# Designing a minibinder against an ATP-binding cassette domain

The target is an ATP-binding cassette domain-containing protein from Chloroflexota.

Target sequence: MKLESILSCSGVSVSYTQNNSNVPVVSDVSFSVARGEIVSVIGRSGVGKTTLLRLAAGSLNPNEGLVTVCGTAPENARKDKLIGLVSQEDSLLPWLTVEGNIRISLTMGRTLQESHIDPIDVIIESVGLLKYSGFYPHQLSAGMKQRVAIARAFIHKPDLILLDEPFGHLDEITRTVLRETLIGLCRETKTSVLLVTHSIDEALAVSDRVLTLAGIPSTLTNQMNIDEVSRSDLASRNLLLESLSFERVN

Starting binder sequence: MKTVEEYFEEFLEEIIEKLKENKEELKEDSEDLEILIAEIIEEPFEEFVEKVGDDDDLDSFSFYFYTHNYLANIKEDVVKEIEELRK

The two are predicted to dock like this:
């Protein structure tokens, strides 16, 4: 176990109440994300990938087990702005400019010290939008909107970035460029990442480790460490594809 | 202290009021319409942020969750009001 785990899940189980009964979603899930590590979770739709993100974000408490972010409860880490989120929906406010949308992460919730905040033009430039700072969302392409969402997530210098299918409705070229931009930022700042996706190609392209969430209730059924050979290896891709197979009931 | 839902309800009411105050400008058929709408909403939004700004329970995640739930409703109501005003 590394001394600087940014995200830690230990024996985590989650059930939801439905029709007066508990419906287990994930069971006995354990994993960690080290500082600067990029970890992906793959799984079929509906297996609980978003549940893991909500646990990390502190918007959902586990029924069993423990989740910590930066050594504290995820809710506290979230309120201290140590966590950023980029989701498939950019969720930009249409009445704010590019700059306005990015700045809202600083104005809502707890006030950060000015010494912890770079000039906003620095982050806008890092995502390639400096010339568009005064533009509104309707004046932007889908890829540009996601760049705004990335800048919004990074402006408060989080230790952990949560990615929820962040490139899902973008064309291949736009997705590739945007992925490189996002991962480049994460690597430069040594920001830890938890990425949930059903795309094996996306997970292989960016991750240091890939975890498979599968079963009913879902558990982590596989882990693969990724290096430069694994990223382009058809055998590695096929192993991940096989890991998405439905597990037989015990 | 107001709930997040109450803050958003007040925000929508202020948006609708401002749209009505700008009825004649909204009737213009131009590519600037979206910018005009954004400018009209910006002032009510600044007041909204000021009213909720120091509430620790409205962090950026909570804000995005609530805007996602209410943004579709706000857009629908605003579009309906603009369509009526442009008749």
């Amino acid at each position: 176990m590394k001394l600087e785990s940014i995200l830690s899940c230990s024996g985590v189980s989650v059930s939801y109440t439905q029709n007066n009964s508990n419906v287990p979603v994930v069971s006995d899930v354990s994993f960690s994300v080290a500082r600067g590590e990029i970890v992906s979770v793959i799984g079929r739709s509906g297996v609980g990938k978003t549940t893991l993100l909500r646990l990390a974000a502190g918007s959902l408490n586990p029924n069993e087990g423990l989740v910590t972010v930066c050594g504290t409860a995820p809710e506290n880490a979230r309120k201290d702005k140590l966590i950023g989120l980029v989701s498939q929906e950019d969720s930009l406010l249409p009445w704010l400019t590019v700059e306005g949308n990015i700045r809202i992460s600083l104005t809502m919730g707890r006030t950060l010290q000015e010494s912890h905040i770079d000039p906003i033009d620095v982050i806008i430039e890092s995502v390639g939008l400096l010339k568009y700072s005064g533009f509104y969302p309707h004046q932007l392409s889908a890829g540009m909107k996601q760049r705004v969402a990335i800048a919004r997530a990074f402006i408060h210098k989080p230790d952990l970035i949560l990615l929820d299918e962040p490139f899902g409705h973008l064309d291949e070229i736009t997705r590739t460029v945007l992925r490189e931009t996002l991962i480049g930022l994460c690597r430069e700042t040594k920001t830890s990442v938890l990425l949930v996706t059903h795309s094996i190609d996306e997970a292989l392209a960016v991750s240091d480790r890939v975890l498979t969430l599968a079963g009913i209730p879902s558990t982590l059924t596989n882990q693969m460490n990724i290096d430069e050979v694994s990223r382009s290896d058809l055998a590695s891709r096929n192993l991940l594809l096989e890991s998405l197979s439905f597990e037989r009931v015990n | 202290m107001k709930t997040v839902e109450e803050y958003f309800e007040e925000f929508l009411e202020e948006i609708i009021e401002k749209l009505k105050e700008n009825k004649e400008e909204l009737k213009e058929d131009s590519e600037d319409l979206e910018i005009l709408i954004a400018e009209i909403i910006e002032e009510p939004f600044e007041e909204f942020v000021e009213k909720v700004g120091d509430d620790d329970d409205l962090d950026s995640f909570s804000f995005y969750f609530y805007t996602h739930n209410y943004l579709a409703n706000i857009k629908e109501d605003v579009v309906k009001e603009i369509e009526e005003l442009r008749k």

Every structure and binding outcome described here comes from computational prediction, and none has been measured.

## 1. E34Y and F63L

The first variant combines E34Y in the binder's second helix with F63L in its third. The starting design has no reliable placement on the target, so neither original residue has known partners.

The pair underperforms in silico, and the starting design remains the parent. The variant cannot be placed reliably either, which leaves no contacts to explain the result.

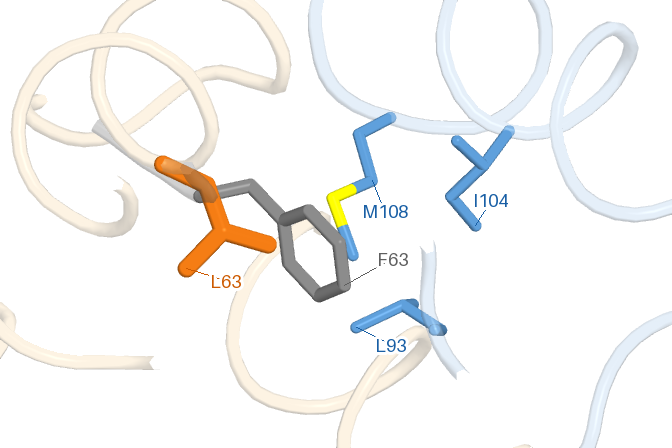
F63L near target L93, I104 and M108, with the old side chain in gray, the new one in orange and target residues in blue. In every panel, a dashed line is a polar contact in that particular model; a bond that most other predictions lack is treated as absent in the text.

## 2. F61A

F61A cuts an aromatic side chain in binder helix 3 down to a methyl group. What F61 touches in the parent is unknown.

The predicted effect is negative, and the mutation is dropped. The binding mode stays uncertain. Perhaps this position needs more hydrophobic surface than alanine offers, but no contacts confirm that.

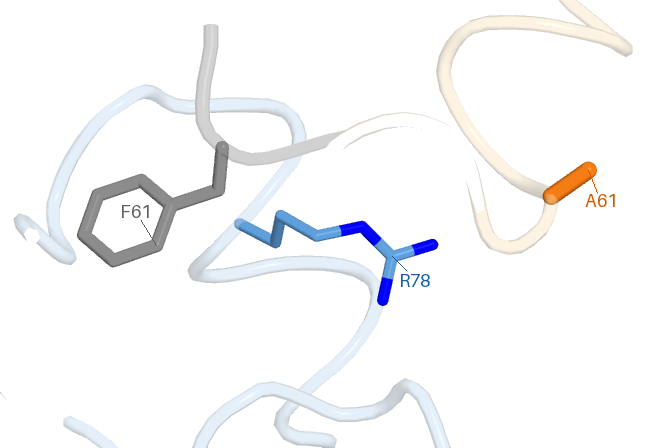
F61A near target R78, with the old binder superimposed on the new pose.

## 3. F61I

The same binder phenylalanine, still without identifiable partners, now becomes isoleucine, a smaller, branched hydrophobic residue.

F61I is predicted to improve binding, and this variant becomes the parent. The binder now takes a well-defined position, with I61 against target R78 and the strand residues I83, G84 and L85. Isoleucine probably fits this patch better than a flat ring does, while supplying nonpolar bulk that alanine lacks.

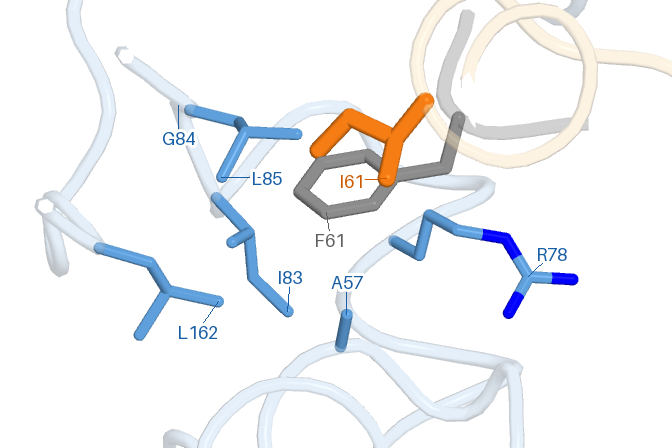
F61I among target A57, R78, I83, G84, L85 and L162.

## 4. H68E

H68E puts a negative charge on binder helix 3, replacing a histidine that makes no consistent contact with the target.

Predicted binding is essentially unchanged, so the parent keeps H68. The glutamate only grazes target S91, and binder F65 loses its contact with target R54. These small shifts may cancel, or may both matter little.

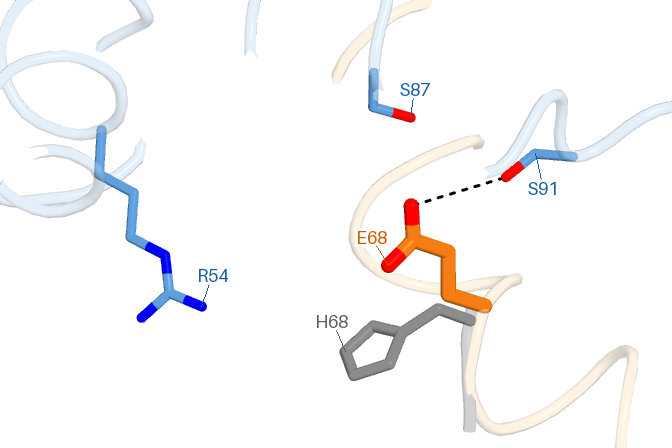
H68E with target R54, S87 and S91.

## 5. Y64R

Binder Y64, in helix 3, rests against target L85 and S91 and forms a hydrogen bond with S87. Y64R exchanges its ring for a long, positively charged side chain.

The variant performs about as well as the parent in silico and is not kept. R64 hydrogen bonds to the backbone of target L85 and contacts S91 and R152, while binder S60 gains contact with target I104. Repulsion from the nearby positive charge of target R152 may offset these gains.

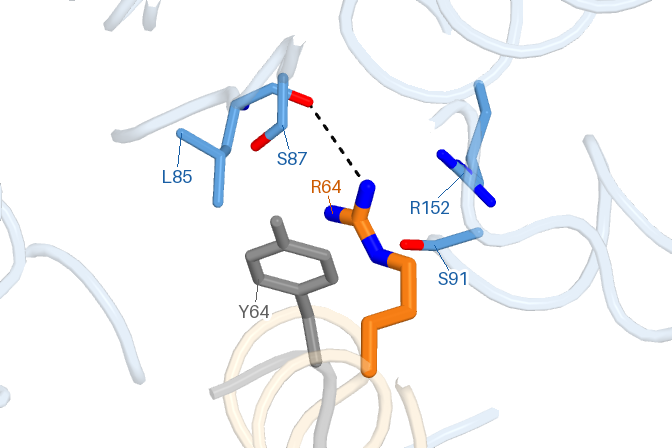
Y64R with target L85, S87, S91 and R152.

## 6. I35E

In binder helix 2, I35 lies against Y136, a target loop residue. I35E replaces this hydrophobic side chain with a longer, acidic one.

The mutation is predicted to weaken binding, and I35 stays. The complex no longer has a dependable arrangement. A plausible reason is that a carboxylate is costly to pull out of water and makes a poor partner for the face of a tyrosine ring.

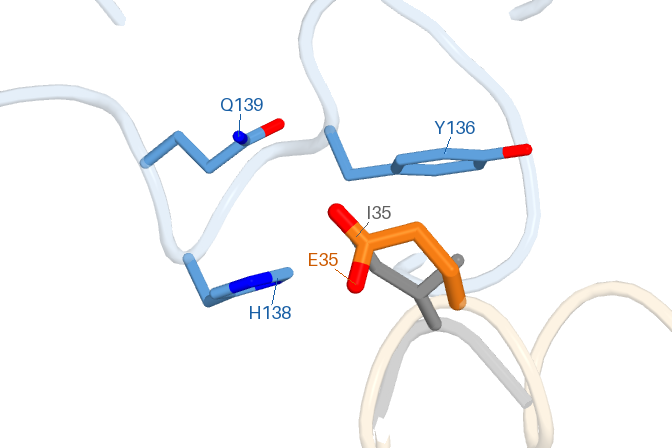
I35E near target Y136, H138 and Q139.

## 7. D59S and F65Q

D59S removes a binder loop aspartate that lies against target R78 and forms a salt bridge with it. F65Q puts a polar amide in place of a helix 3 ring that touches target R54, A57, S59 and L85.

Together they are predicted to impair binding severely, and both are discarded. The binder's placement becomes uncertain. Losing either the charge pair or the aromatic packing could be responsible, and this variant cannot separate them.

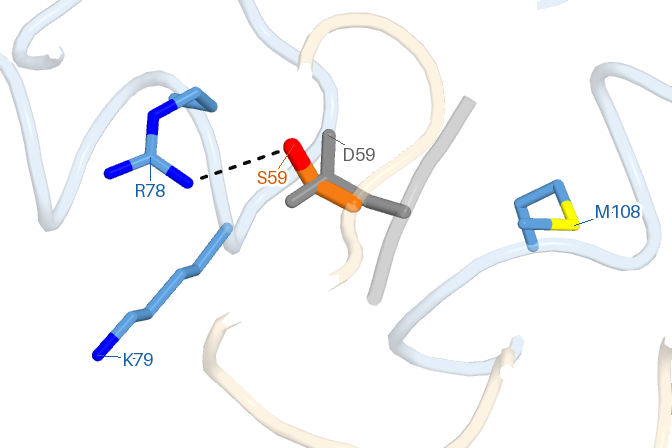
D59S near target R78, K79 and M108.

## 8. I35T

I35T returns to the binder isoleucine that touches target Y136. Threonine shares its beta-branched shape but is smaller and carries a hydroxyl group.

This variant outperforms the parent in silico and replaces it. T35 keeps the contact with target Y136 and adds a hydrogen bond to H138. Elsewhere, binder L58 meets target M108. The site appears to welcome a compact, neutral polar group that preserves packing, which would explain why threonine helps where glutamate does not.

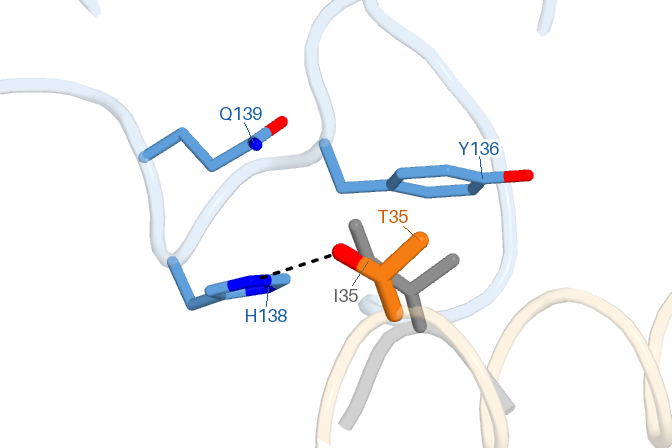
I35T with target Y136, H138 and Q139.

## 9. D32N, S62L and F65Q

D32N neutralizes a binder loop residue that touches and hydrogen bonds to target H138. In helix 3, S62L replaces a serine that hydrogen bonds to target R78, and F65Q removes the ring lying against target R54, A57, S59 and L85.

The predicted effect is strongly negative, so none is retained. No trustworthy binding mode remains. F65Q is shared with variant 7 and is therefore a suspect, but it comes with other mutations both times, and disrupted hydrogen bonds could also account for this result.

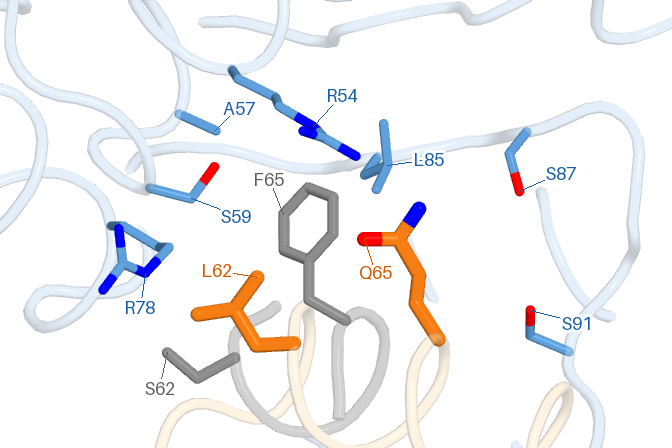
F65Q and S62L with target R54, A57, S59, R78, L85, S87 and S91.

## 10. E42G, G53K and L58V

E42G removes a binder helix 2 side chain that touches and hydrogen bonds to target Y136. In the following loop, G53K changes a glycine that brushes target G109. L58V shortens a leucine that contacts target M108 and shares a backbone hydrogen bond with G109.

The combination is predicted to strengthen binding, and all three mutations enter the parent. G42 has no lasting contact. K53 lies against target T107 and makes a backbone hydrogen bond with G109, while V58 keeps only the M108 contact. Target K79 trades its salt bridge with binder D57 for a backbone hydrogen bond with binder D56, and binder Y64 shifts from target L85 and S91 to R152. A better-seated loop may outweigh the losses, though no single mutation can take the credit.

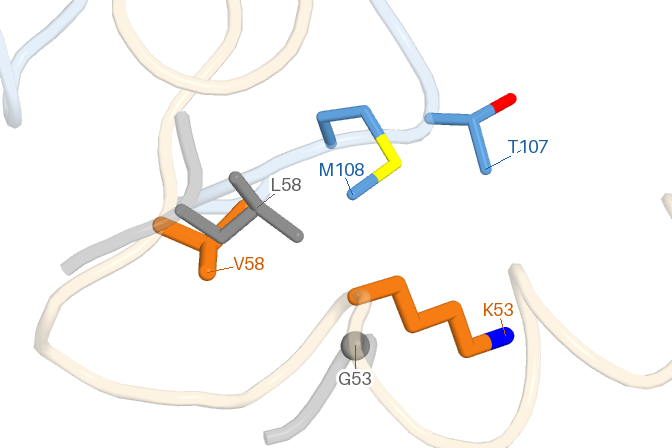
L58V and G53K beside target T107 and M108.

## 11. A38K

Binder A38, in helix 2, nestles against target W95 and Y136. A38K swaps its methyl group for a long, charged side chain.

The variant underperforms by a wide margin in silico and is set aside. K38 loses target W95 and only skims Y136. Binder E34 and T35 lose their contacts with target H138, and T35 also leaves Y136, although binder H68 gains contact with target E89 and a hydrogen bond to S91. Lysine probably cannot fit where alanine sits and pushes this part of the helix away.

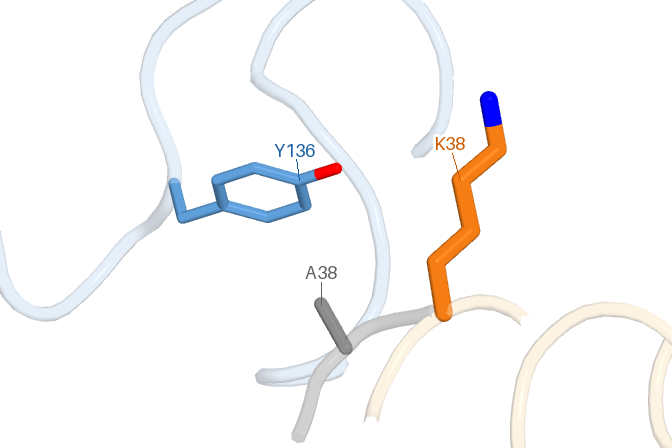
A38K near target Y136, with the old binder superimposed on the new pose.

## 12. F11Y

F11Y adds a hydroxyl group to a ring in binder helix 1 that contacts target W95.

The change is predicted to impair binding, so F11 remains. Y11 still touches target W95 and also hydrogen bonds to it. Binder E39 meets target Y136 and binder H68 hydrogen bonds to target S91, but binder A38 loses contact with W95. The added polar interactions may not repay the disturbed packing around the tryptophan.

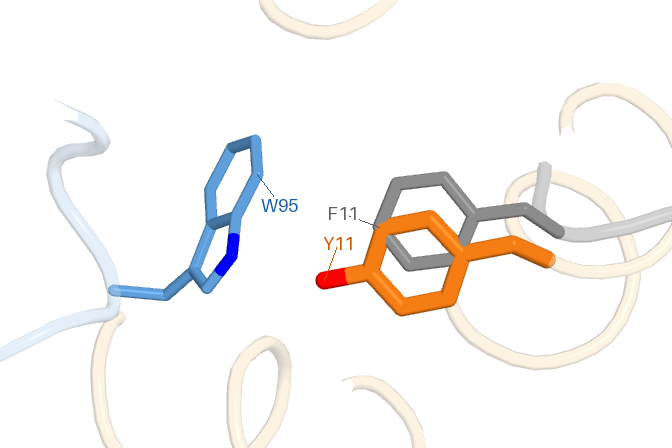
F11Y beside target W95.

## 13. H68E

H68E appears again, in a parent that has acquired I35T, E42G, G53K and L58V since variant 4. Binder H68 now lightly touches target E89 and S91.

Here the predicted effect is positive, and E68 is carried forward. It forms a hydrogen bond with target S91, which it only grazed before. The intervening mutations may have positioned helix 3 so that the carboxylate can reach the serine. The same substitution can thus be neutral in one background and useful in another.

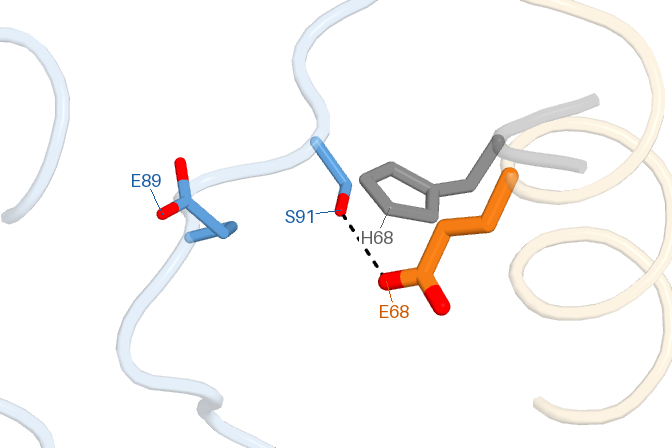
H68E with target E89 and S91.

## 14. T67V and Y70R

Both mutations lie in binder helix 3. T67V replaces a hydroxyl with a methyl group on a residue touching target L93, and Y70R replaces a tyrosine with no regular target partner.

The pair outperforms the parent in silico and is adopted. Local contacts do not explain why, since V67 only brushes target L93 and R70 has no stable partner. Elsewhere, binder F8 meets target W95, binder E39 meets target Y136, and binder D57 regains its salt bridge with target K79. Binder V49 and V52 leave target M108, and binder K53 leaves target T107. The benefit may come indirectly from this rearrangement.

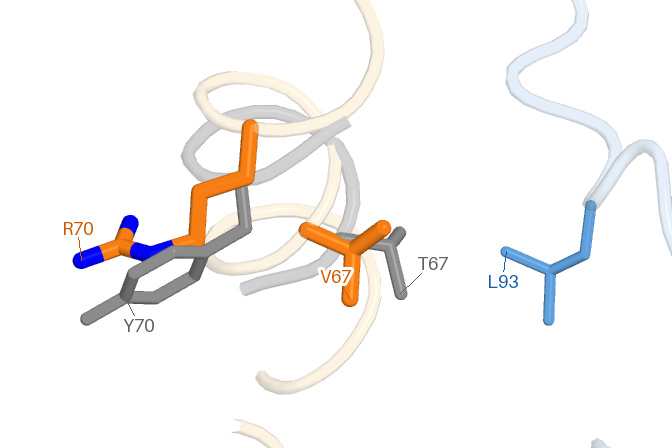
T67V and Y70R with target L93.

## 15. E34P

Binder E34 sits near the start of helix 2, against target H138. E34P removes its charge and constrains the backbone.

The predicted effect is neutral, and the parent is unchanged. P34 keeps the contact with target H138, and binder V49 picks up target I104. Proline is often tolerated in the first turn of a helix, and the contact here seems not to require a negative charge.

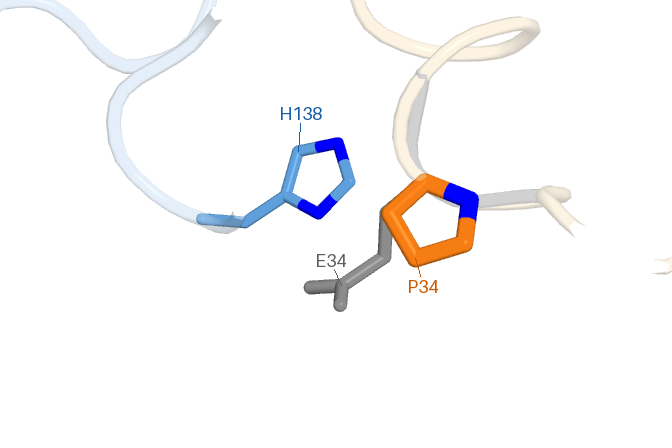
E34P beside target H138.

## 16. F45H and S62Q

F45H puts a smaller, polar ring in binder helix 2, where phenylalanine contacts target L93, W95, L96 and I104. S62Q lengthens a helix 3 residue that now only skims target R78.

This variant is predicted to weaken binding greatly and is rejected. H45 retains only target L96, while Q62 settles against R78. Binder E34 and V52 gain hydrogen bonds to target H138 and G109, respectively. However, binder T35 loses its bond to H138, and binder E39 and I74 separate from target Y136 and W95. Poorer coverage of the hydrophobic patch is a likely cause, though S62Q may contribute.

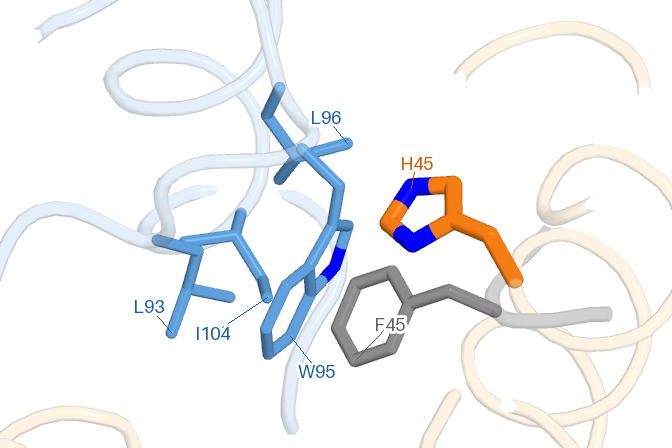
F45H among target L93, W95, L96 and I104.

## 17. D57W, S60L and I61F

D57W replaces the binder loop aspartate paired with target K79. In helix 3, S60L enlarges a serine in slight contact with target I104, S105 and M108. I61F restores the original ring where isoleucine meets target R78, I83, G84 and L85.

In silico, the variant falls far below the parent, which is retained. W57 finds no steady partner, L60 touches target S105, and F61 contacts target A57, R78 and L85 but misses I83 and G84. Despite new packing around target M108 and I104, binder F8 and F11 lose target W95, and binder F65 loses target R54. The result agrees with the earlier preference for I61, although the lost salt bridge and bulkier L60 may also matter.

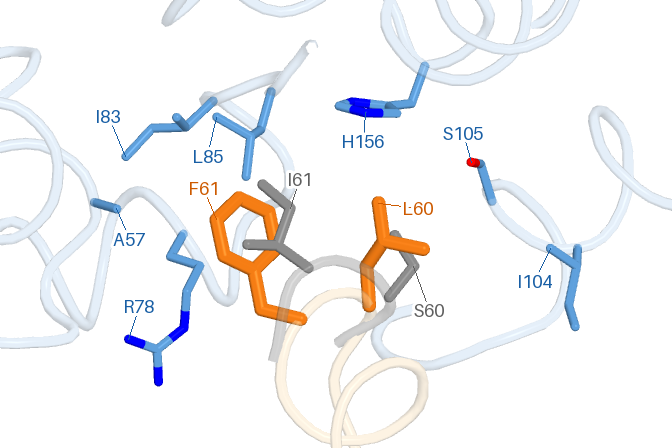
I61F and S60L with target A57, R78, I83, L85, I104, S105 and H156.

## 18. E39K and F45H

E39K reverses the charge of a binder helix 2 residue resting on target Y136. F45H again replaces the ring that contacts target L93, W95, L96 and I104.

The predicted effect is sharply negative, and neither mutation is kept. K39 hardly reaches target Y136. H45 touches target W95 and L96 and hydrogen bonds to W95, but loses L93 and I104. Target W95 gains binder I15 and loses binder I74, while binder V52 engages target M108 and G109. Both F45H variants suggest that histidine covers this nonpolar patch poorly, though neither isolates its effect.

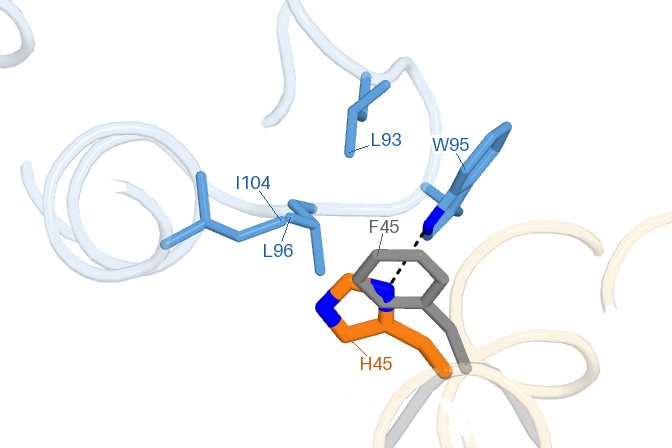
F45H with target L93, W95, L96 and I104.

## What the predictions favor

The best design is variant 14, which far outperforms the starting design in silico and has a confidently predicted interface. It carries I35T, E42G, G53K, L58V, F61I, T67V, H68E and Y70R.

Final binder sequence: MKTVEEYFEEFLEEIIEKLKENKEELKEDSEDLETLIAEIIGEPFEEFVEKVKDDDDVDSISFYFYVENRLANIKEDVVKEIEELRK

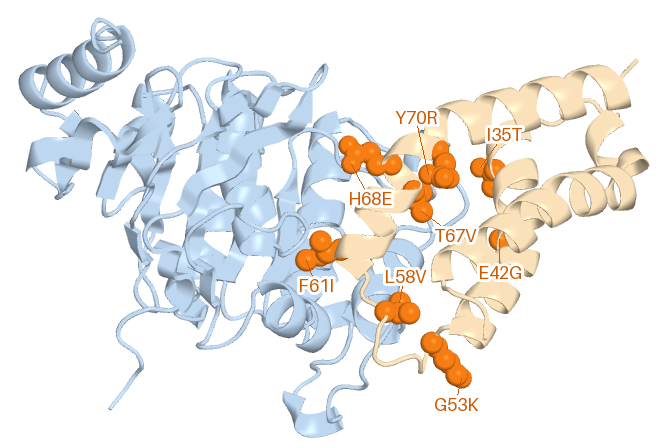
The final complex, with the target in pale blue, the binder in pale orange and side chains that differ from the start as orange spheres.

The predictions favor well-fitted hydrophobic side chains in two regions. Target W95 is surrounded by binder F8, F11, A38, I41, F45, L71 and I74, with F45 also reaching target L93, L96 and I104. Here the binder does best with a small residue at 38 and phenylalanine at 11 and probably 45. Around target L85, the preference is for branched isoleucine at binder position 61 and, less certainly, an aromatic ring at 65. Binder F48, V58 and F63 add cover for target M108.

Polar contacts complete the modelled interface. A compact, neutral threonine at binder position 35 suits target Y136 and H138. Binder D57 and D59 pair with target K79 and R78, and the backbone of binder K53 bonds to that of target G109. Glutamate at binder position 68 helps in one background, although its bond to target S91 is not a steady feature of the final complex.

The predictions argue against alanine or phenylalanine at binder position 61, glutamate at 35, lysine at 38 and tyrosine at 11. On the weaker evidence of combined mutations, they also discourage polar replacements for binder F45 and F65 and removal of the acidic side chains at 57 and 59.